# A nanobody against an OmpA family protein

Greasy side chains, charges of both signs and exposed backbone lie close together at this site on an OmpA family protein from Gammaproteobacteria. A binder must cover the nonpolar patches while giving the polar groups something in return for the water they lose. Here the binder is a nanobody, and each variant is made from the current lead, the best design so far, and compared with it. All structures are computed, and every verdict on binding comes from a prediction about the interface, not from a measurement.

Target sequence, possibly a single domain: MFCGFPNKTLPLAGAMALLLSGCSMTDKNQPPPPAPEPVAAPTPPPPSYVIKDVNFDFDKATLKPMASQVLDGVASELQQQPGVPYEVGGHTDSIGSTRYNQDLSERRAGTVRDYLVGRGVSGSQLSTRGYGESMPVASNKTAEGRAENRRVEIRPVK

Starting nanobody: QVQLVESGGGSVQAGGSLRLSCAASGVTDGIDRMGWFRQAPGKQREFVAAILVGSGITYYADSVKGRFTITRDNAKNTMYLQMDSLKPEDTAVYYCNAEVLLKSGVFREYWGQGTQVTVSS

Co-folded model of the target and the binder:
């Protein structure tokens, strides 16, 4: 396999395009293969949401009055994702027993789900799970970090 | 629509260093929190580090504290994770994460596609 250019045939510059089509991988004069076409960007995943602790009564699964604005916003967002299953995941900080925190997180997830269903989100679209303190997203050693850990996450399943 | 793109992953020997980057584009409402999570094969995704954009407060998982440093370039909407003294147990796909406060008061959460970090013995 040889694709060298004969110097004797300079007037054949126009014909060189035909000669290039006949060359395979044995000649260093072969043009490099074309760059791969750009891969199309992946489709964005369905959105996720986080509801911070400020929306619950202290140490309770009951919602503060202002939580209705937040949860109505979540309901509106989820209604734009019909047919996408979501998990409502409850989370606590590390203060208290593991059993207490598991129970609180489950009850808070249930309260949020029930509210969203009451606002028109399909019940079949939502599942609940309490994680207790097991999935921190900040330090449990500071008040600010513990506030970040006390949350409800609403994330697509899968 | 916020998009997060990670870069800087790769293979390194134990004791080595890597620097991950996460560039955020499409930001119209400002980002409130950026962070890193990781997932090793067969394990649950776990928290690594985060920064609160307004206050600059940082958080680290106990397993990485003192070895990893999160920083942010406010002008570029880019977050970095400097990973030093890497160990084989740091091997994972690393995901960039961001939270944006919506007018309703809910935080919308965004994820990157992930970048592989492999630490060999």
């Amino acid at each position: 396999m040889f694709c060298g250019f004969p110097n004797k045939t300079l007037p054949l510059a126009g014909a060189m395009a035909l000669l290039l089509s006949g060359c395979s991988m044995t000649d260093k004069n072969q043009p490099p293969p074309p760059a791969p076409e750009p891969v199309a960007a992946p489709t964005p995943p369905p959105p996720s949401y986080v509801i911070k602790d400020v929306n619950f009564d202290f140490d309770k699964a009951t919602l503060k009055p202002m939580a209705s604005q937040v949860l109505d916003g979540v309901a509106s967002e989820l209604q734009q994702q019909p047919g996408v299953p979501y998990e409502v995941g409850g989370h606590t900080d590390s203060i208290g027993s593991t059993r207490y925190n598991q129970d609180l997180s489950e009850r808070r997830a249930g309260t949020v789900r029930d509210y969203l269903v009451g606002r028109g989100v399909s019940g079949s679209q939502l599942s609940t799970r309490g994680y207790g303190e097991s999935m921190p997203v900040a330090s449990n050693k500071t008040a600010e970090g513990r506030a970040e850990n006390r949350r409800v996450e609403i994330r697509p399943v899968k | 629509q916020v998009q997060l793109v990670e870069s800087g992953g790769g293979s390194v020997q134990a004791g080595g260093s890597l620097r991950l980057s996460c560039a955020a584009s499409g930001v119209t409402d400002g980002i409130d929190r950026m962070g890193w999570f990781r997932q090793a094969p067969g394990k649950q995704r776990e928290f690594v580090a985060a920064i609160l954009v307004g206050s600059g407060i940082t958080y680290y998982a106990d397993s990485v504290k003192g070895r990893f440093t999160i920083t942010r370039d406010n002008a570029k909407n880019t977050m970095y994770l400097q990973m030093d003294s890497l160990k084989p147990e740091d091997t994972a796909v690393y995901y960039c994460n961001a939270e944006v406060l919506l007018k309703s008061g809910v935080f919308r959460e965004y994820w990157g596609q992930g970048t592989q970090v492999t630490v060999s013995s």

Residues are numbered sequentially along each chain, not by an antibody scheme. At the start, the binder's CDR3 loop pairs with the target strand at Ser48 and Val50. Binder residues from CDR1, CDR2 and the framework meet the target loop around Val137 and the helix bearing Glu148.

## R33N/R108V

Binder Arg33, in CDR1, forms a salt bridge with target Glu148, packs against target Val137 and hydrogen-bonds to its backbone, all near the like charge of target Lys52. Arg108, in CDR3, rests on target Pro47 and Tyr49.

With both arginines replaced, the variant is predicted to bind far worse. It has no reliable pose from which to read contacts. Both changes remove charge and reach, and either could be responsible.

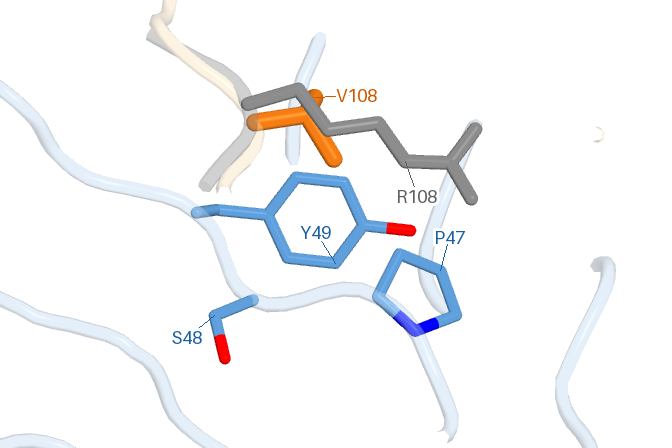
R108V beside target Pro47, Ser48 and Tyr49, with the old side chain gray, the new one orange and target residues blue, as in all close-ups. Only one of the repeated predictions is pictured each time, with dashes for its possible hydrogen bonds; only those that persist from model to model count as bonds in the text.

## F107W/E109I

Both binder positions pair with the target strand through their backbones. Phe107 also packs on target Val50 and Lys52, while Glu109 touches target Ser48 and Val50 and forms a salt bridge with target Arg155.

The modelled interaction gets much weaker. The backbone bonds survive, but isoleucine cannot keep the salt bridge. The pose shifts, creating charge pairs elsewhere and loosening the hold of binder Arg33 and Tyr59. The lost charge, the larger ring or both may be the cause.

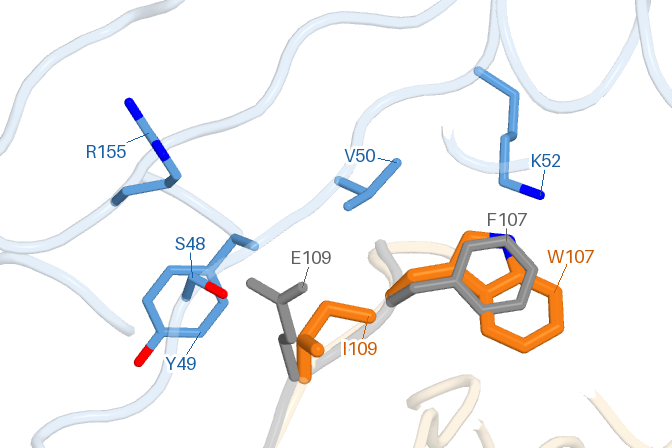
F107W/E109I with target Ser48, Tyr49, Val50, Lys52 and Arg155.

## F107Q

This change trades the binder's Phe107 ring, which lies against target Val50 and Lys52, for a flexible amide.

It is expected to hurt. Gln107 keeps the backbone bond to Val50 but packs on neither residue, and contacts gained elsewhere do not compensate. Strand pairing alone seems to fall short of what this position can offer.

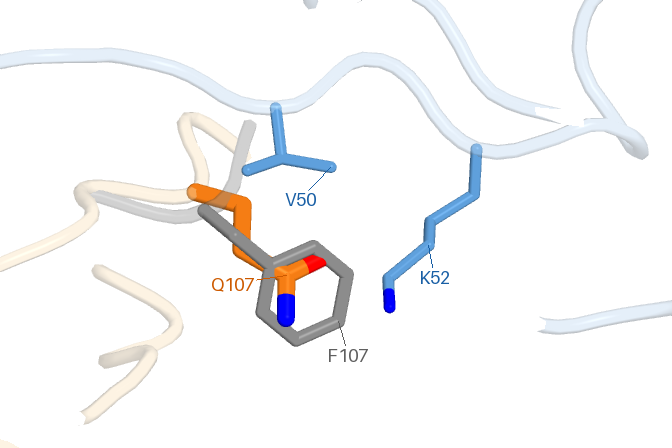
F107Q with target Val50 and Lys52.

## F107Y/R108Y

Tyrosines replace binder Phe107, on target Val50 and Lys52, and binder Arg108, on target Pro47 and Tyr49.

Predicted binding falls sharply, and no dependable pose emerges. Both variants that replace Arg108 have now fared this way, which casts suspicion on its removal, although neither tests that change alone.

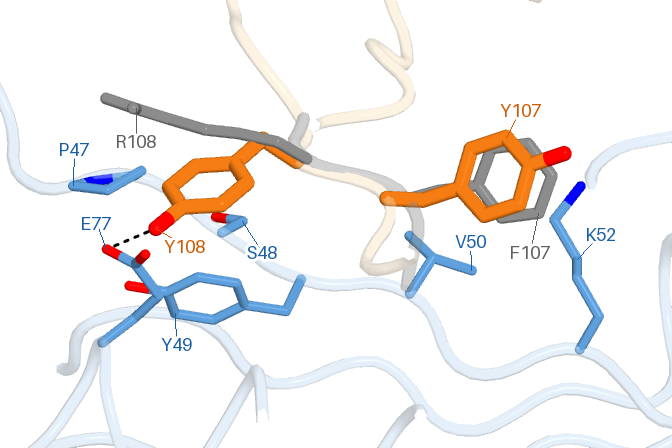
F107Y/R108Y with target Pro47, Ser48, Tyr49, Val50, Lys52 and Glu77.

## S104A

Binder Ser104, in CDR3, only grazes target Gln69, Val70 and Gly73. Alanine removes its hydroxyl.

The variant is predicted to bind better and becomes the current lead. The loop settles differently: the Ala104 backbone hydrogen-bonds to target Asn55, and binder Gly105 pairs with the backbone of target Lys52. Binder Leu102 and Lys103 gain packing on target Tyr49 and Val70, respectively. In exchange, binder Val106 leaves target Tyr49 and Val74, and Phe107 stops packing on target Val50. The gain probably comes from this rearrangement more than from any contact of the methyl group.

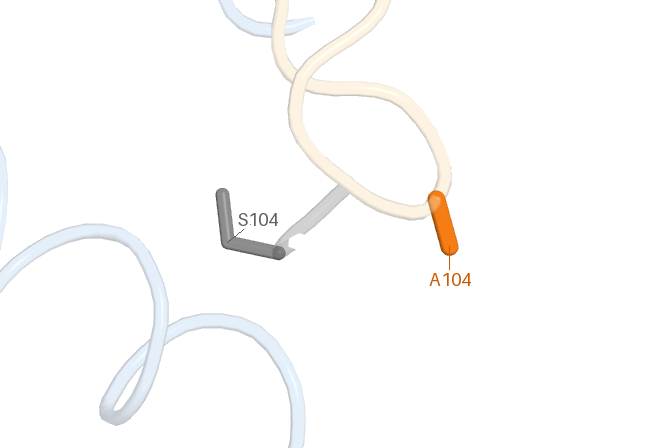
S104A, with the old binder laid onto the new pose and no target residue close enough to draw.

## E99L

Binder Glu99, in CDR3, makes a salt bridge with target Lys52 but sits near the like charge of target Glu148. Leucine removes both the attraction and the repulsion.

The modelled interaction gets weaker. Leu99 packs on target Val50, and binder Asp32 takes over pairing with Lys52, yet Arg33 loses its bond to target Val137 and binder Trp111 leaves target Arg155. The original salt bridge appears worth its cost.

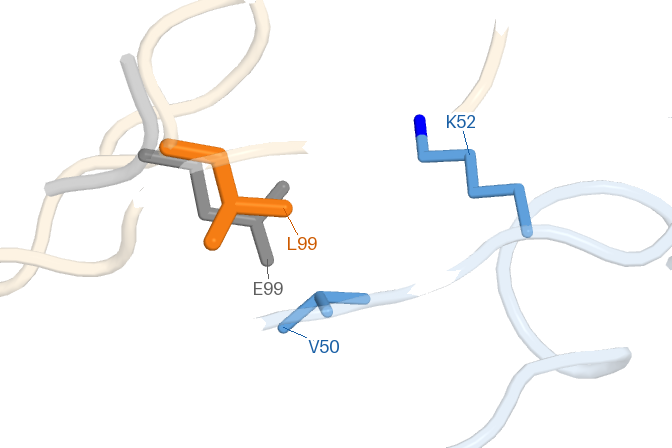
E99L with target Val50 and Lys52.

## F107K

In the current lead, binder Phe107 bonds to the backbone of target Val50 and packs on target Lys52. This change puts a positive charge there.

It is expected to hurt badly. The pose shifts and the strand pairing slips: Lys107 now bonds to target Ser48 and forms a salt bridge with target Glu153. Binder Glu99 loses Lys52, and binder Phe37 loses target Val137. Plausibly the new lysine avoids Lys52 and seeks an acid, dragging the loop out of register.

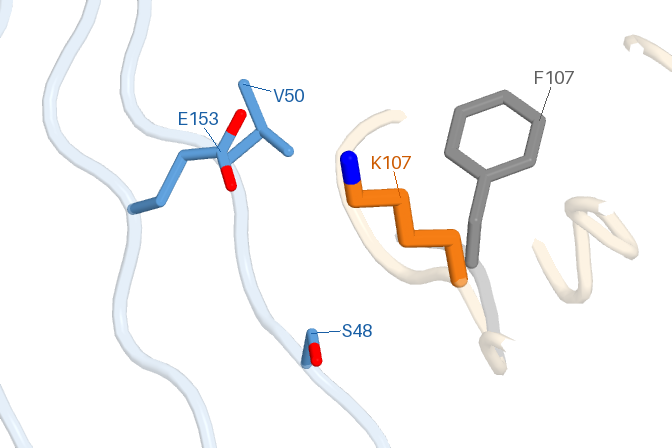
F107K with target Ser48, Val50 and Glu153, the old binder laid onto the new pose.

## K103G/F107Y

Binder Lys103 hydrogen-bonds to target Gln69 and packs on target Val70. Its side chain is removed, while the Phe107 ring, against target Lys52, gains a hydroxyl.

This pair is predicted to bind better, and the current lead now carries it along with S104A. Tyr107 keeps the ring's packing and the backbone bond to target Val50, whereas Gly103 hardly reaches Val70. The contacts do not explain the gain, and neither change can be credited alone. Tyrosine at 107 is evidently acceptable here, which adds to the suspicion on R108Y.

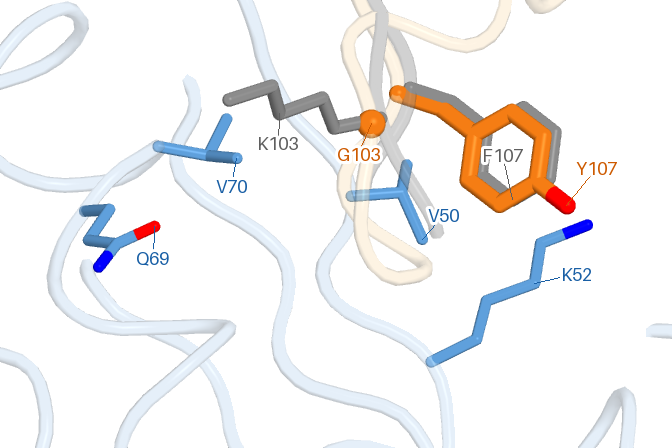
K103G/F107Y with target Val50, Lys52, Gln69 and Val70.

## E99D

Aspartate keeps the charge with which binder Glu99 pairs with target Lys52, but is one methylene shorter.

The modelled interaction becomes far weaker. Asp99 makes only glancing contact with Lys52, and binder Trp111 again comes off target Arg155. Reach seems to matter as much as charge. An unpaired carboxylate at an interface can cost more than a neutral group, which may be why leucine does less harm.

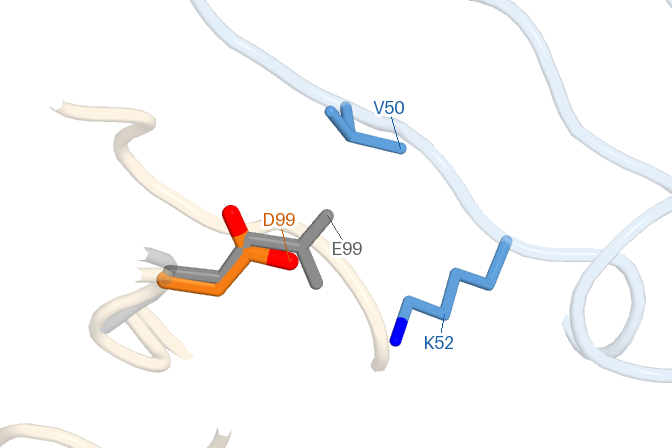
E99D with target Val50 and Lys52.

## R33L

Binder Arg33, which engages target Val137 and Glu148, is now changed by itself, to a nonpolar residue.

Predicted binding is much worse. Leu33 merely brushes target Lys52 and Glu148, and binder Tyr59 loses target Ser139 and Gly145. Arginine's long chain and charged, hydrogen-bonding tip probably anchor this side of the interface, outweighing any repulsion from Lys52.

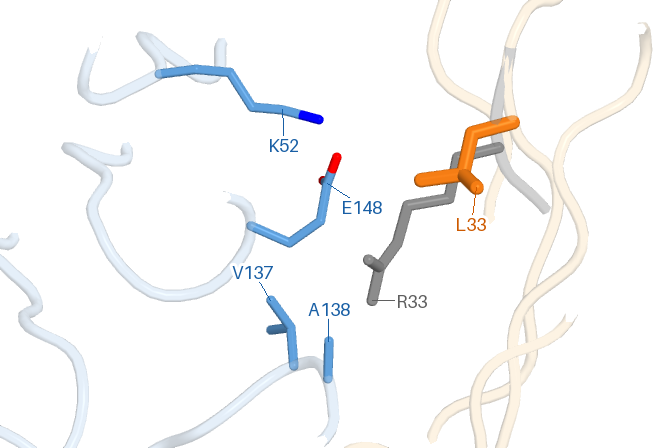
R33L with target Lys52, Val137, Ala138 and Glu148.

## Y107I

A branched aliphatic side chain replaces binder Tyr107, whose ring lies against target Lys52.

The change is expected to hurt. Ile107 keeps the backbone bond and packs on both Val50 and Lys52 of the target, so lost contacts are not the explanation. A flat aromatic face may suit lysine better, since it can cover the carbon chain and attract the positive charge.

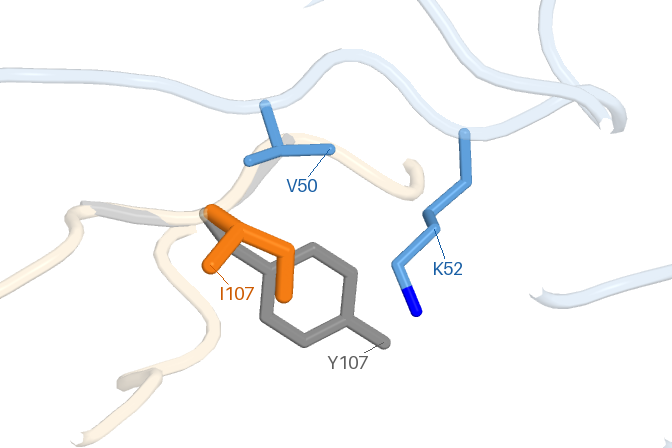
Y107I with target Val50 and Lys52.

## L102V

Binder Leu102, in CDR3, packs on target Tyr49 and Val70. Valine is shorter but still nonpolar.

The modelled interaction is about the same, so the current lead keeps leucine. Val102 leaves Tyr49 and scarcely touches Val70, suggesting that this packing contributes little.

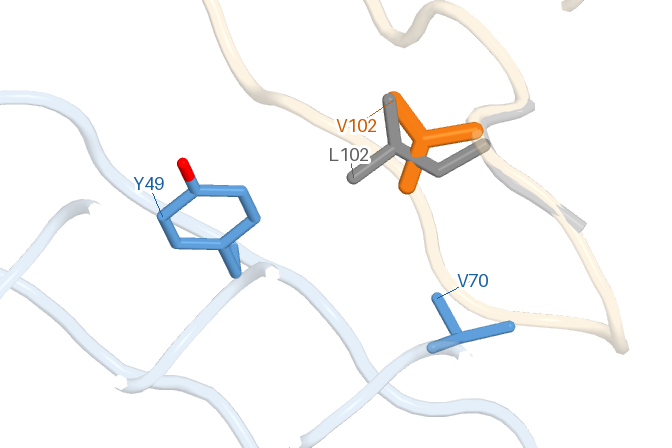
L102V with target Tyr49 and Val70.

## R33G/L102F

Glycine removes the Arg33 side chain that holds target Val137 and Glu148. Binder Leu102, on target Tyr49 and Val70, grows into a ring.

The variant is predicted to bind far worse. Phe102 spreads along the target helix over Val70, Gly73, Val74 and Glu77, but Gly33 makes no lasting contact and binder Tyr59 loses target Ser139. Given R33L, the missing arginine is the likelier cause, and the effect of phenylalanine alone is unknown.

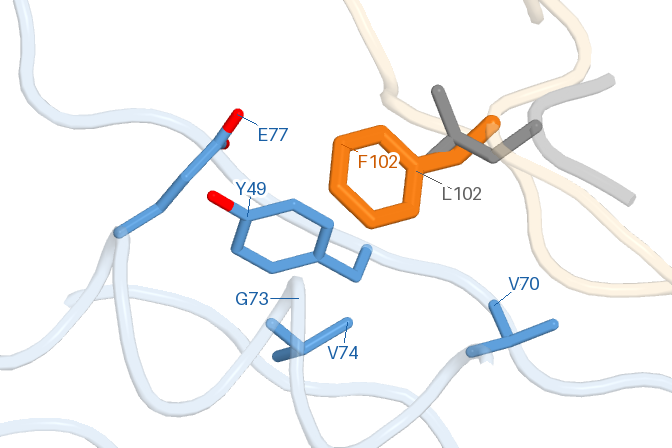
L102F with target Tyr49, Val70, Gly73, Val74 and Glu77.

## I57H/Y107V

Binder Ile57, in CDR2, sits at the fringe, just brushing target Glu144. It changes together with Tyr107, the ring on target Lys52.

Here the modelled interaction gets weaker. His57 remains marginal, while Val107 keeps the backbone bond and packs on target Val50 and Lys52, as isoleucine does. That parallel points to the lost ring, though histidine may contribute.

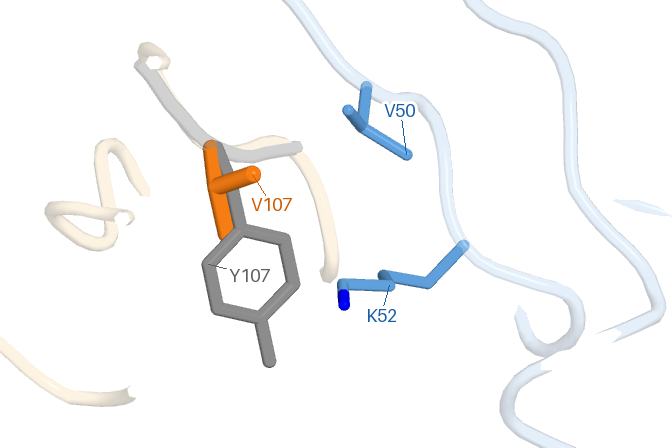
Y107V with target Val50 and Lys52.

## G54R/V106I

Binder Gly54, in CDR2, has no consistent contact with the target. Binder Val106 packs on target Ile51, Val70 and Leu71, between strand and helix.

Predicted binding is essentially unchanged, and neither change is kept. Arg54 finds no steady partner, while Ile106 extends the packing to target Asn55 and Ala67. There seems to be room for another carbon, but more contact need not bring a better prediction.

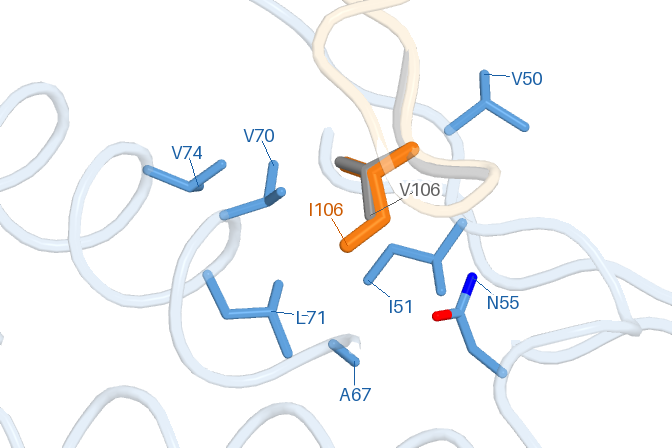
V106I with target Val50, Ile51, Asn55, Ala67, Val70, Leu71 and Val74.

## G105P/Y107A

The backbone of binder Gly105 hydrogen-bonds to target Lys52 and Asn55. Proline constrains that backbone, and alanine strips away the Tyr107 ring that lies on Lys52.

Together they are expected to hurt greatly. Pro105 keeps the bond to Lys52 and packs on it and on target Val54, but both Pro105 and binder Ala104 lack the bonds to Asn55. Ala107 retains only its backbone pairing. Proline's missing amide hydrogen and the absent ring could each be costly.

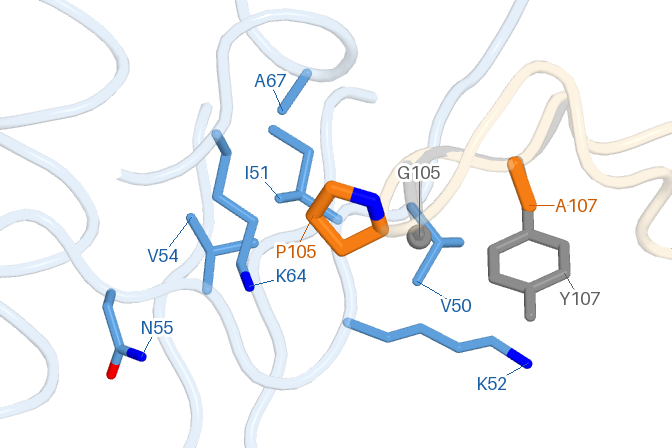
G105P/Y107A with target Val50, Ile51, Lys52, Val54, Asn55, Lys64 and Ala67.

## V100A

Binder Val100 belongs to CDR3 but has no persistent contact with the target. Alanine trims it.

The variant is predicted to bind about equally well and is not carried forward. Ala100 also stays clear of the target, and the modelled loop apparently does without the extra bulk.

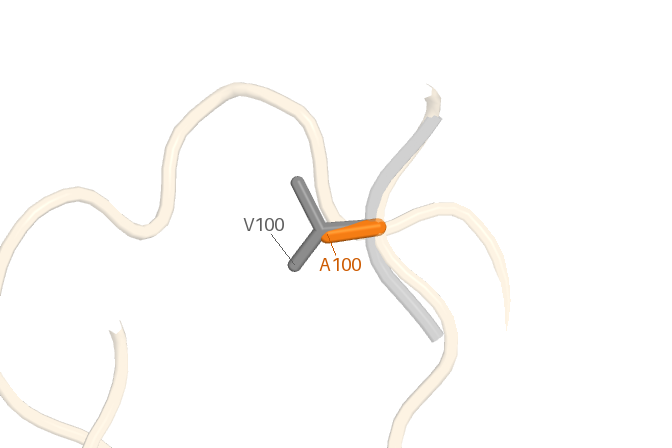
V100A, with no target residue near enough to draw.

## G105A

This change adds a methyl group to binder Gly105, whose backbone bonds to target Lys52 and Asn55.

It is expected to make little difference, so the current lead stands. Ala105 preserves both bonds, suggesting that this position needs an available backbone more than glycine itself.

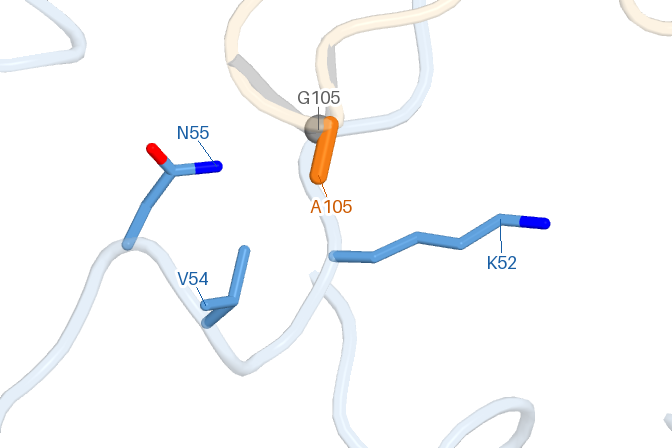
G105A with target Lys52, Val54 and Asn55.

## The resulting design

The best design overall is K103G/S104A/F107Y. It has a confidently modelled interface and is predicted to bind far better than the starting nanobody.

Final sequence: QVQLVESGGGSVQAGGSLRLSCAASGVTDGIDRMGWFRQAPGKQREFVAAILVGSGITYYADSVKGRFTITRDNAKNTMYLQMDSLKPEDTAVYYCNAEVLLGAGVYREYWGQGTQVTVSS

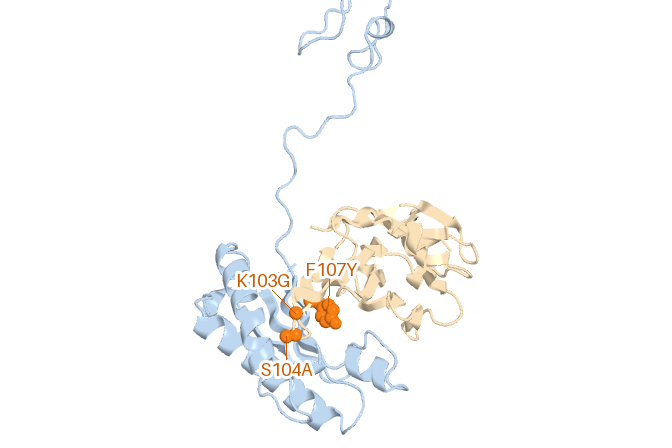
The whole final complex, with the target pale blue, the binder pale orange and the side chains that differ from the start as orange spheres.

## What this target wants

The predictions favor a CDR3 that pairs in register with target Ser48, Val50 and Lys52 and offers backbone bonds to target Asn55. On the binder, that means alanine at 104, glycine or alanine at 105, and valine or isoleucine at 106 against the nonpolar patch. Position 107 does best with tyrosine or phenylalanine lying on target Lys52. Gly103 belongs to the best design, though its own contribution is unresolved.

They also favor long charged side chains that reach their partners: binder Arg33 for target Glu148 and Val137, and binder Glu99 for target Lys52. Binder Arg108 and Glu109 are prudent to keep, although each is changed only alongside another position. Binder Phe37, Phe47, Tyr59 and Trp111 supply aromatic packing but are untested, while positions 100 and 102 tolerate smaller residues.

The predictions argue against removing Arg33, shortening or neutralizing Glu99, and placing an amide, an aliphatic group or especially a positive charge at 107. Tryptophan at 107 and proline at 105 are doubtful, appearing only in pairs predicted to bind far worse. Extra packing elsewhere gives no sign of making up for a lost salt bridge or a slipped strand.